# A minibinder against the strands and loops of a bulb-type lectin domain

An arginine sits among the strands of this site, offering a positive charge and hydrogen-bond donors beside an isoleucine and a tyrosine. It belongs to the target, a bulb-type lectin domain-containing protein from Actinomycetes.

Target sequence: MKLRTFPFLAVATAVLAVGGTSAGAAQASVSAPDAARSSRAAEARPASDTLIHPRATLRKNQAWTSGNGRAILRLQQDGNLVLYKDNRPAWQAPGAYPNGDHAVMQEDGNFVLYDRGGRPLWASDTWRKGAYLAVQDDGNVVVYNKDRRPVWATNTGD

Starting minibinder, 65 residues: MKEEFKKLEAMLENMSKEERKEVLKEIIKVSGLSVDEFMREAIMNMMDEKNLEILQEVYDELKKQ

Backbone model:
């Protein structure tokens, strides 16, 4: 189920309705406050690292996000691969901008950013070592081996 | 959610920096989100980097109180 239900639908509606006139008409603030309450009733708090297993591909306009939202690794429309920690840029893949097209957690253990033609632009250099990538609640992004030991990291953790 | 941020960015496209800041402040106010929550949603939903920089300035201004 999509979280954060209503804020953006209400925001878009309020902006259109507010269009310079309806600061008071935002009484529609009651329009659908219940979504937040509904999700609380059935919620499991997603407060865990997000694990990315081999063959997973991050493409332009996509992000991998830690369970608590503190780490957001996004591949941007401008081709850059950027990690945001606590809403601020904390790391970027060298050589990604402006040509990054997709990043792959590979079966061979490497995490590689490619351009549109399939040429590697950047890699974690974890070939034969890596087993999965973690986007972590502490703000770090880490390639772990199969023994759960880090073999590469952005080093942006707490 | 991406669609709503695309509509917002389309609206902002013809505005000056100061106009964008004022619109963003108002949208945050009516969204019911904290500034931190709004920033996170903007990042996750691919708000353009130049508008994120403006939003970061709004965040810094509101935080400075």

All structures and substitution effects here are computed predictions, not measurements. Each step alters the incumbent, the best design so far, and is compared with it.

## Helix 3 and the target's strands

Step 1. Is the predicted effect of V30E/M44I on affinity positive, negative or null? Binder Val30, in helix 2, has no lasting contact; Met44, in helix 3, rests against target Thr65 and Ile72.

Result: Positive, and both substitutions are kept. The binder shifts, with Ile44 against target Ile72 and its backbone hydrogen-bonded to Arg74. Glu30 finds no partner. The branched side chain may seat the helix better, but neither substitution is tested alone.

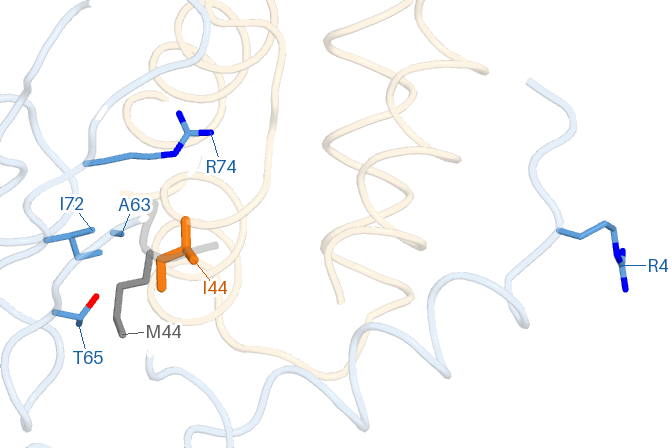
M44I near target Thr65, Ile72 and Arg74, with the old side chain gray, the new one orange and target residues blue. The close-ups each come from a single predicted structure, whose polar contacts are dashed; the discussion ignores those that don't recur across predictions.

Step 2. Would the binder bind better or worse after I43K? Its Ile43 nestles against target Ile72, Tyr84 and Asn87, with a backbone hydrogen bond to Arg74.

Result: Far worse, by prediction, and no reliable binding arrangement emerges. Lysine probably brings a charge into a patch suited to nonpolar packing.

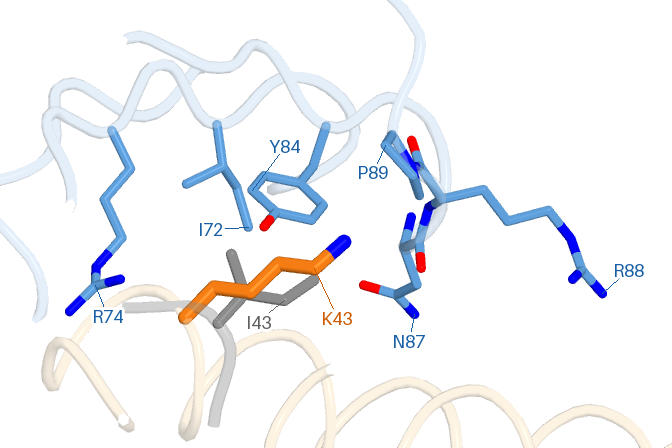
I43K overlaid on the earlier pose, near target Ile72, Arg74, Tyr84 and Asn87.

Step 3. Is complex formation favoured or disfavoured by R40K/I44Q? Binder Arg40 touches target Gly69 and Ile72, while Ile44 contacts target Ile72 and Arg74.

Result: Disfavoured in the prediction. Lys40 keeps the same partners. Gln44 still touches target Ile72 and hydrogen-bonds to Thr65, but its backbone bond to Arg74 goes, as does binder Lys2's bond to target Asn61. The new bond may not repay these losses.

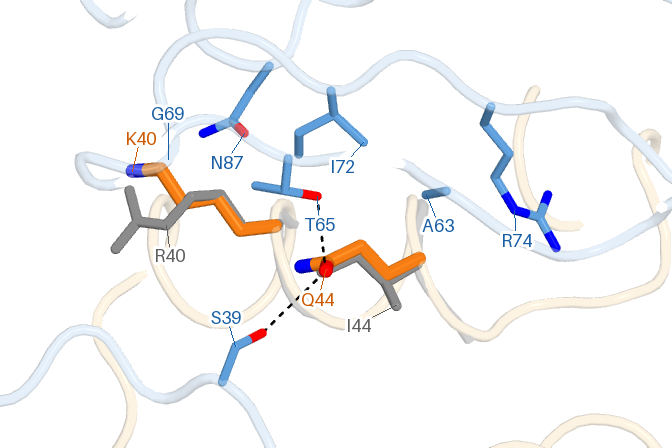
R40K/I44Q near target Thr65, Gly69, Ile72 and Arg74, with the old binder overlaid on the new pose.

Step 4. If the binder carried I43E, placing an acid where isoleucine meets target Ile72, Tyr84 and Asn87, would binding get stronger?

Result: No, it is predicted to weaken greatly, and the binder cannot be placed with confidence. With both charges failing, the likely problem is lost hydrophobic packing.

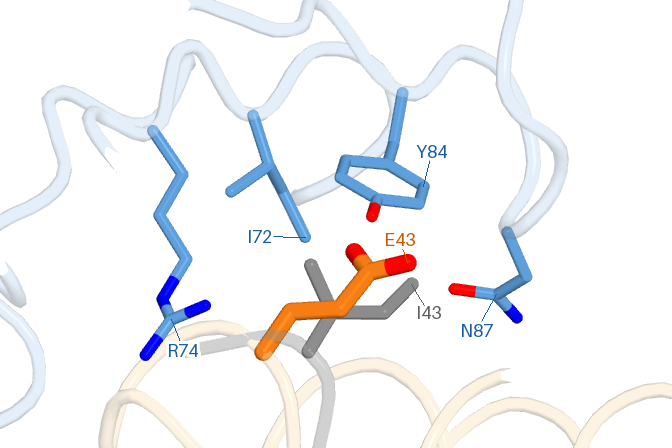
I43E overlaid on the earlier pose, near target Ile72, Arg74, Tyr84 and Asn87.

## Helices 1, 3 and 4

Step 5. Is K7E a help, a hindrance or neither? Binder Lys7, in helix 1, has no regular partner on the target.

Result: A predicted help, and it is kept. Glu7 makes no lasting contact either. The pose moves, and binder Phe5 and Phe38 leave target Phe8. These contacts do not explain the gain.

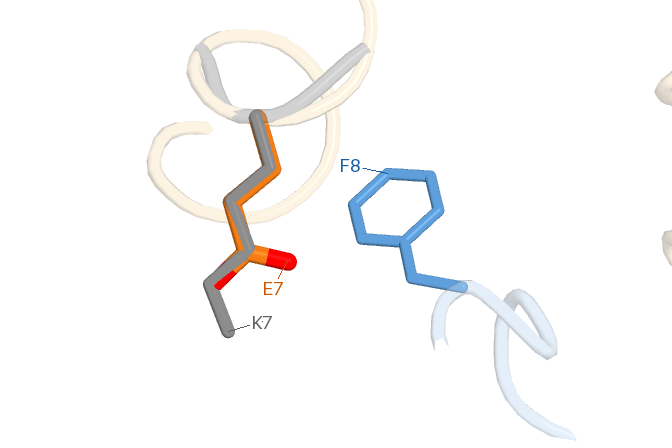
K7E and target Phe8, with the old binder overlaid on the new pose.

Step 6. Is the effect of F5L/R40A on affinity positive, negative or null? Binder Phe5 now lacks a steady contact; Arg40 leans on target Ile72, near the like charge of target Arg45.

Result: Strongly negative, as computed. Leu5 only grazes target Phe6, Ala40 scarcely reaches target Ile72 and Asn87, and binder Tyr59 loses its hydrogen bond to Asn87. Lost packing may outweigh any relief from charge repulsion.

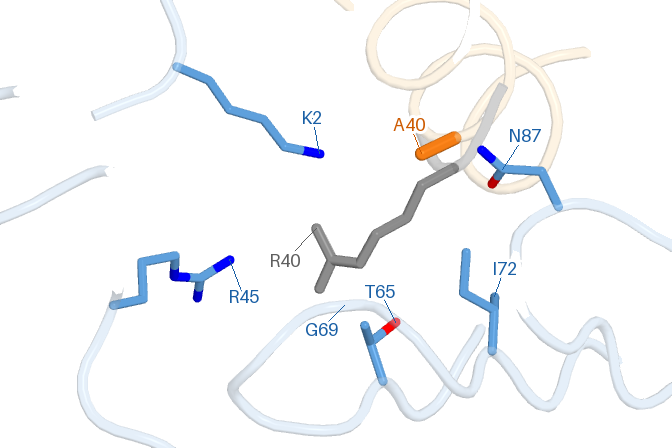
R40A with target Arg45, Gly69, Ile72 and Asn87.

Step 7. Would binding be better or worse after I44Q/E49G? Binder Ile44 contacts target Ile72 and Arg74. Glu49, in helix 4, forms a salt bridge with target Arg74, hydrogen-bonds to Gln77's backbone, and touches Gln76 and the similarly charged Asp78.

Result: Much worse in the prediction, with no dependable pose. Glycine removes a side chain and may loosen the helix, though Gln44 could share the blame.

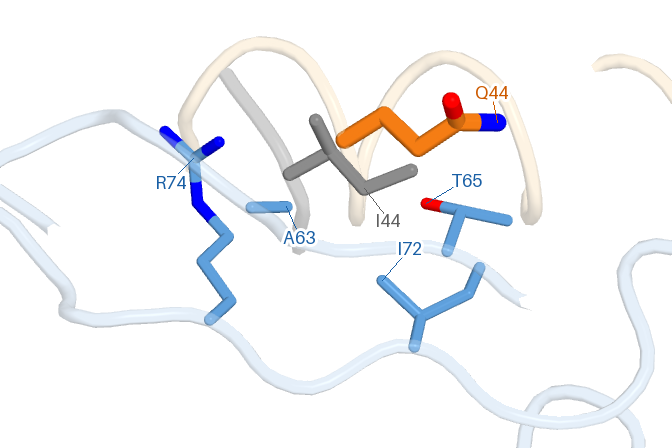
I44Q with target Ala63, Thr65, Ile72 and Arg74.

Step 8. Is complex formation favoured or disfavoured by L52K/Y59Q? In binder helix 4, Leu52 brushes target Arg74 and Tyr84, while Tyr59 lies against target Asn87 and Arg88, hydrogen-bonding to the former.

Result: Heavily disfavoured, as modelled, and the binder's position becomes uncertain. Lysine may be repelled by target Arg74, and glutamine lacks tyrosine's broad packing surface.

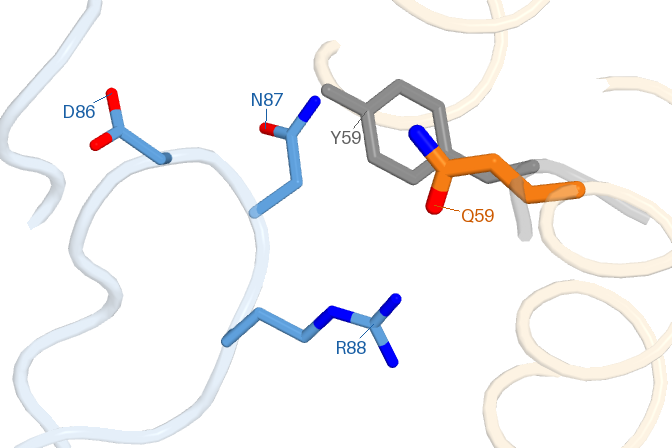
Y59Q with target Asp86, Asn87 and Arg88.

Step 9. Would F5I/L52A strengthen binding? Binder Phe5 has no steady partner, and Leu52 only skims target Arg74 and Tyr84.

Result: No, predicted binding weakens sharply, and no convincing complex appears. Such sparse contacts cannot explain this; perhaps these residues support the binder's own fold.

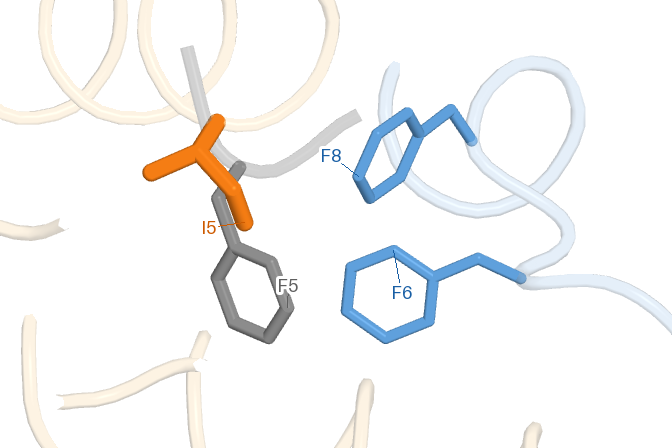
F5I overlaid on the earlier pose, with target Phe6 and Phe8.

## The loop after helix 3 and the surrounding helices

Step 10. What is the verdict on M47Q: help, hindrance or neither? Met47, in the binder's loop, lies against target Asn61 and Gln77.

Result: A major predicted hindrance, leaving no trustworthy pose. In this incumbent, the more polar glutamine may be unable to replace methionine's packing.

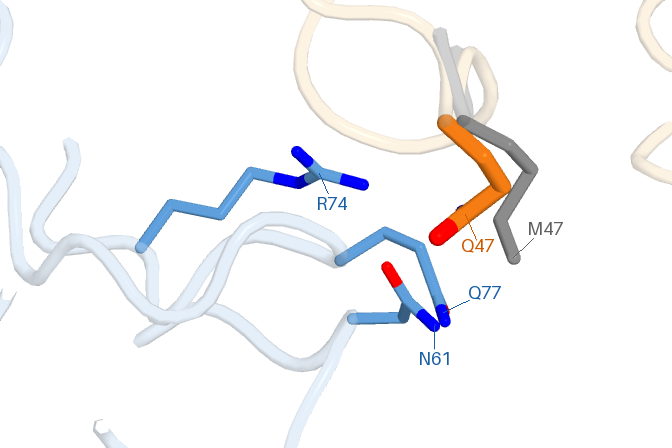
M47Q overlaid on the earlier pose, near target Asn61, Arg74 and Gln77.

Step 11. Is the effect of D36A/E49M positive, negative or null? Binder Asp36, in helix 3, bonds through its backbone to target Asn87; Glu49 pairs with target Arg74 and contacts Gln76, Gln77 and Asp78.

Result: Strongly negative for computed affinity. Ala36 keeps the backbone bond, but Met49 settles on target Tyr84. Binder Met46 moves onto target Asn61, Gln62 and Ala63 as binder Met47 leaves Asn61. Both Ile44 and Met46 lose their backbone bonds to target Arg74, a plausible cause.

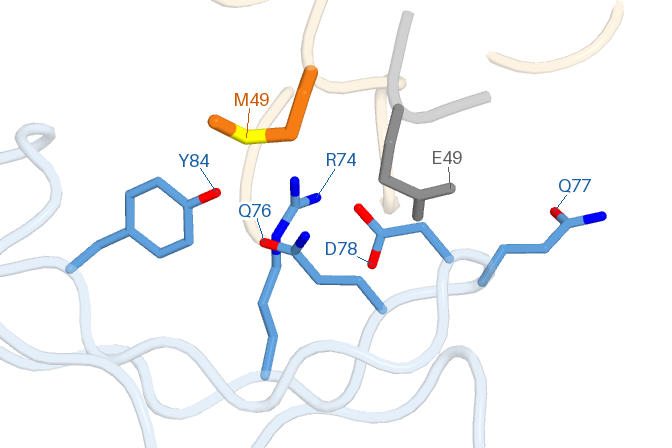
E49M with target Arg74, Gln76, Asp78 and Tyr84.

Step 12. Would the binder bind better or worse after L8K/R40Q? Its Leu8, in helix 1, meets target Phe8, and its Arg40 rests on target Ile72 near Arg45.

Result: Far worse, the prediction suggests. Lys8 merely grazes target Pro7, Gln40 trades target Ile72 for a hydrogen bond to Gly69's backbone, and binder Met47 leaves target Asn61. Lost nonpolar contact at either substituted position could be responsible.

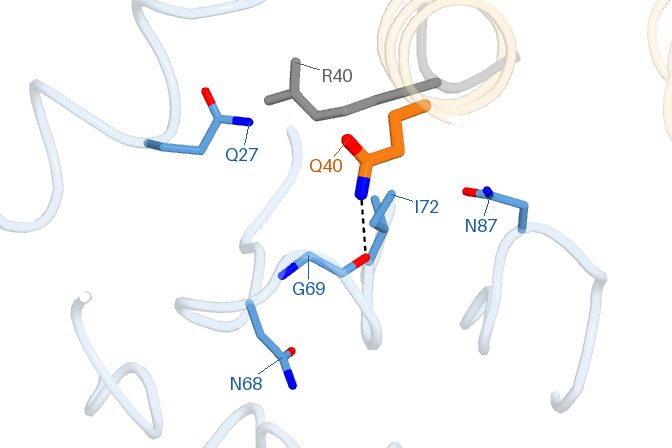
R40Q near target Gly69, Ile72 and Asn87, with the old binder overlaid on the new pose.

Step 13. Is complex formation favoured or disfavoured by M47Q/E49I? Binder Met47 touches target Asn61 and Gln77; Glu49 bonds to target Arg74 and Gln77 while lying against Gln76 and Asp78.

Result: Favoured, by prediction, and both are kept. Gln47 touches target Asn61, and Ile49 rests on target Gln76 and Asp78, without the salt bridge. The shifted pose brings binder Met1, Phe5 and Phe38 onto target Phe8. Since M47Q alone fares badly, E49I appears to make the difference, perhaps by retaining packing without repelling Asp78. Removing the charge is no guarantee, as the pairs containing Gly49 and Met49 show.

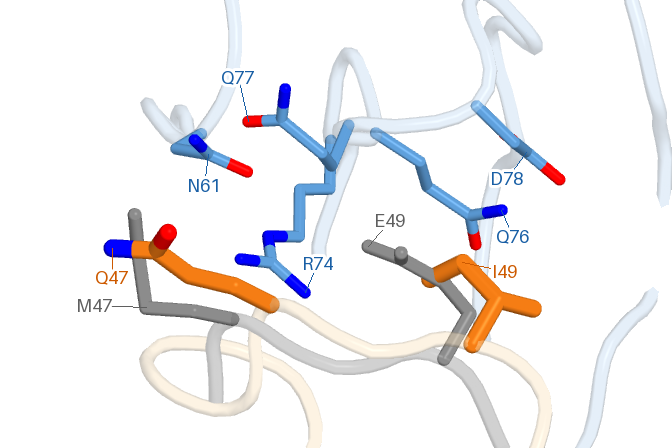
M47Q/E49I with target Asn61, Arg74, Gln76, Gln77 and Asp78.

## Around target Arg74

Step 14. If the binder carried N45W, would binding get stronger? Its Asn45, at the end of helix 3, makes only glancing contact with target Arg74.

Result: No, it is expected to weaken greatly, with no clear placement. Bulky tryptophan may crowd the neighbouring backbone bonds to Arg74.

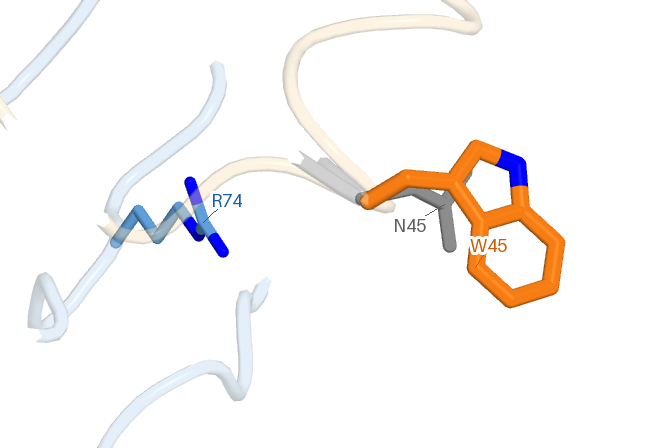
N45W overlaid on the earlier pose, beside target Arg74.

Step 15. Is I43E a help, a hindrance or neither in this incumbent? Binder Ile43 still contacts target Ile72, Tyr84, Asn87 and Arg74.

Result: A severe predicted hindrance, again without a reliable pose. The intervening substitutions apparently leave this patch no more tolerant of charge.

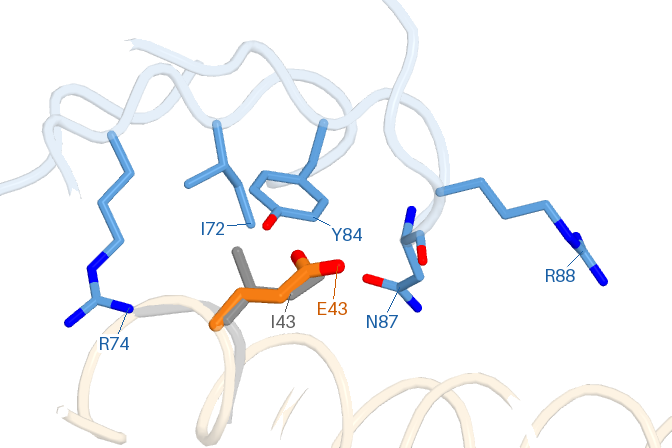
I43E overlaid on the earlier pose, near target Ile72, Tyr84, Asn87 and Arg88.

Step 16. Is the effect of I49T on affinity positive, negative or null? Binder Ile49 sits against target Gln76 and Asp78.

Result: Negative, as computed. Thr49 keeps both contacts and adds a hydrogen bond to Asp78, while binder Leu8 replaces Met1 on target Phe8. The bond may not compensate for a smaller nonpolar surface and the cost of stripping water from polar groups.

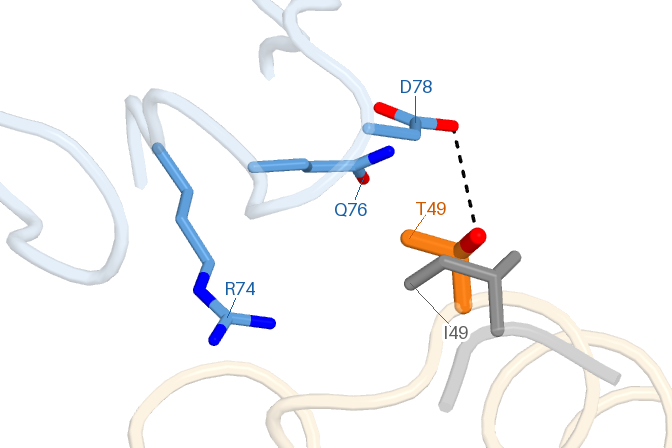
I49T with target Arg74, Gln76 and Asp78.

Step 17. Would binding be better or worse after D36S/I44Q? Binder Asp36 has a backbone bond to target Asn87; Ile44 has one to target Arg74 and touches Ile72.

Result: Far worse, as predicted. Ser36 keeps its bond. Gln44 touches target Thr65 and Ile72 but again bonds to Thr65 in place of Arg74. Binder Leu8 gains target Phe8, while binder Gln56 loses its bond to target Asn87. Glutamine may draw helix 3 out of position, though I44Q is never tested alone.

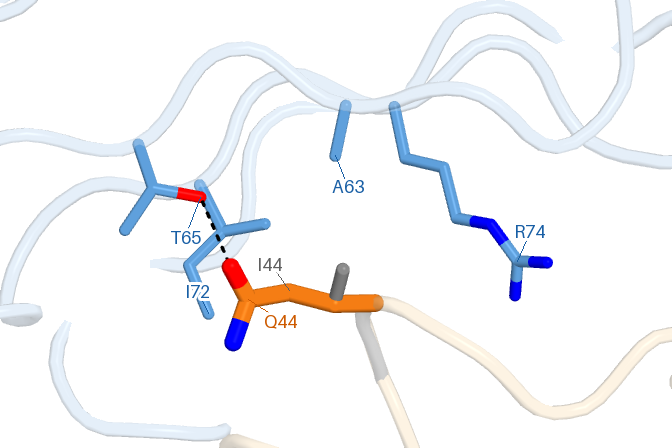
I44Q near target Thr65, Ile72 and Arg74, with the old binder overlaid on the new pose.

## The whole interface

The best design comes from step 13 and carries K7E/V30E/M44I/M47Q/E49I. It is predicted to bind far better than the start, with a confidently modelled interface.

Final sequence: MKEEFKELEAMLENMSKEERKEVLKEIIKESGLSVDEFMREAIINMQDIKNLEILQEVYDELKKQ

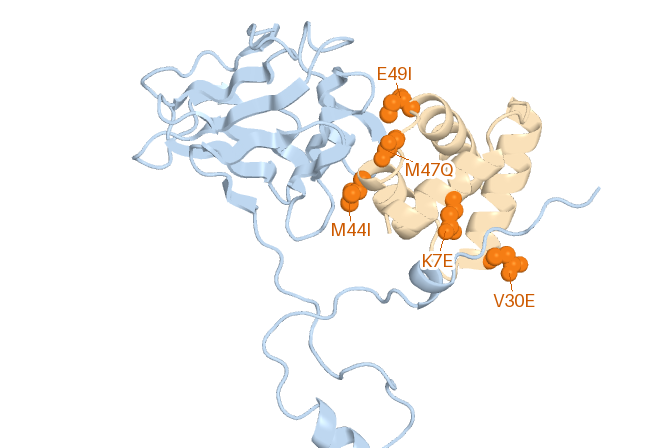
The final complex, with the target pale blue, the binder pale orange and side chains that differ from the start as orange spheres.

What does this target want from a binder? The predictions favour nonpolar side chains at binder positions 43 and 44 against target Ile72, with 43 also reaching Tyr84, and the backbones of 43, 44 and 46 hydrogen-bonded to target Arg74. They favour isoleucine at 49 beside target Gln76 and Asp78, at least together with binder Gln47. A long side chain at 40 and binder Leu52 seem worth keeping, on evidence from paired substitutions only.

On one flank, binder Asp36, Gln56 and Tyr59 hydrogen-bond to target Asn87, and binder Asp60 pairs with target Arg88. On another, hydrophobic binder residues including Phe5, Leu8, Ile27 and Phe38 cover target Phe6 and Phe8.

The predictions argue against charge at binder position 43, tryptophan at 45, threonine in place of Ile49, Gln47 alongside Glu49, and probably glutamine at 44. An added side-chain hydrogen bond does not by itself promise better predicted binding here.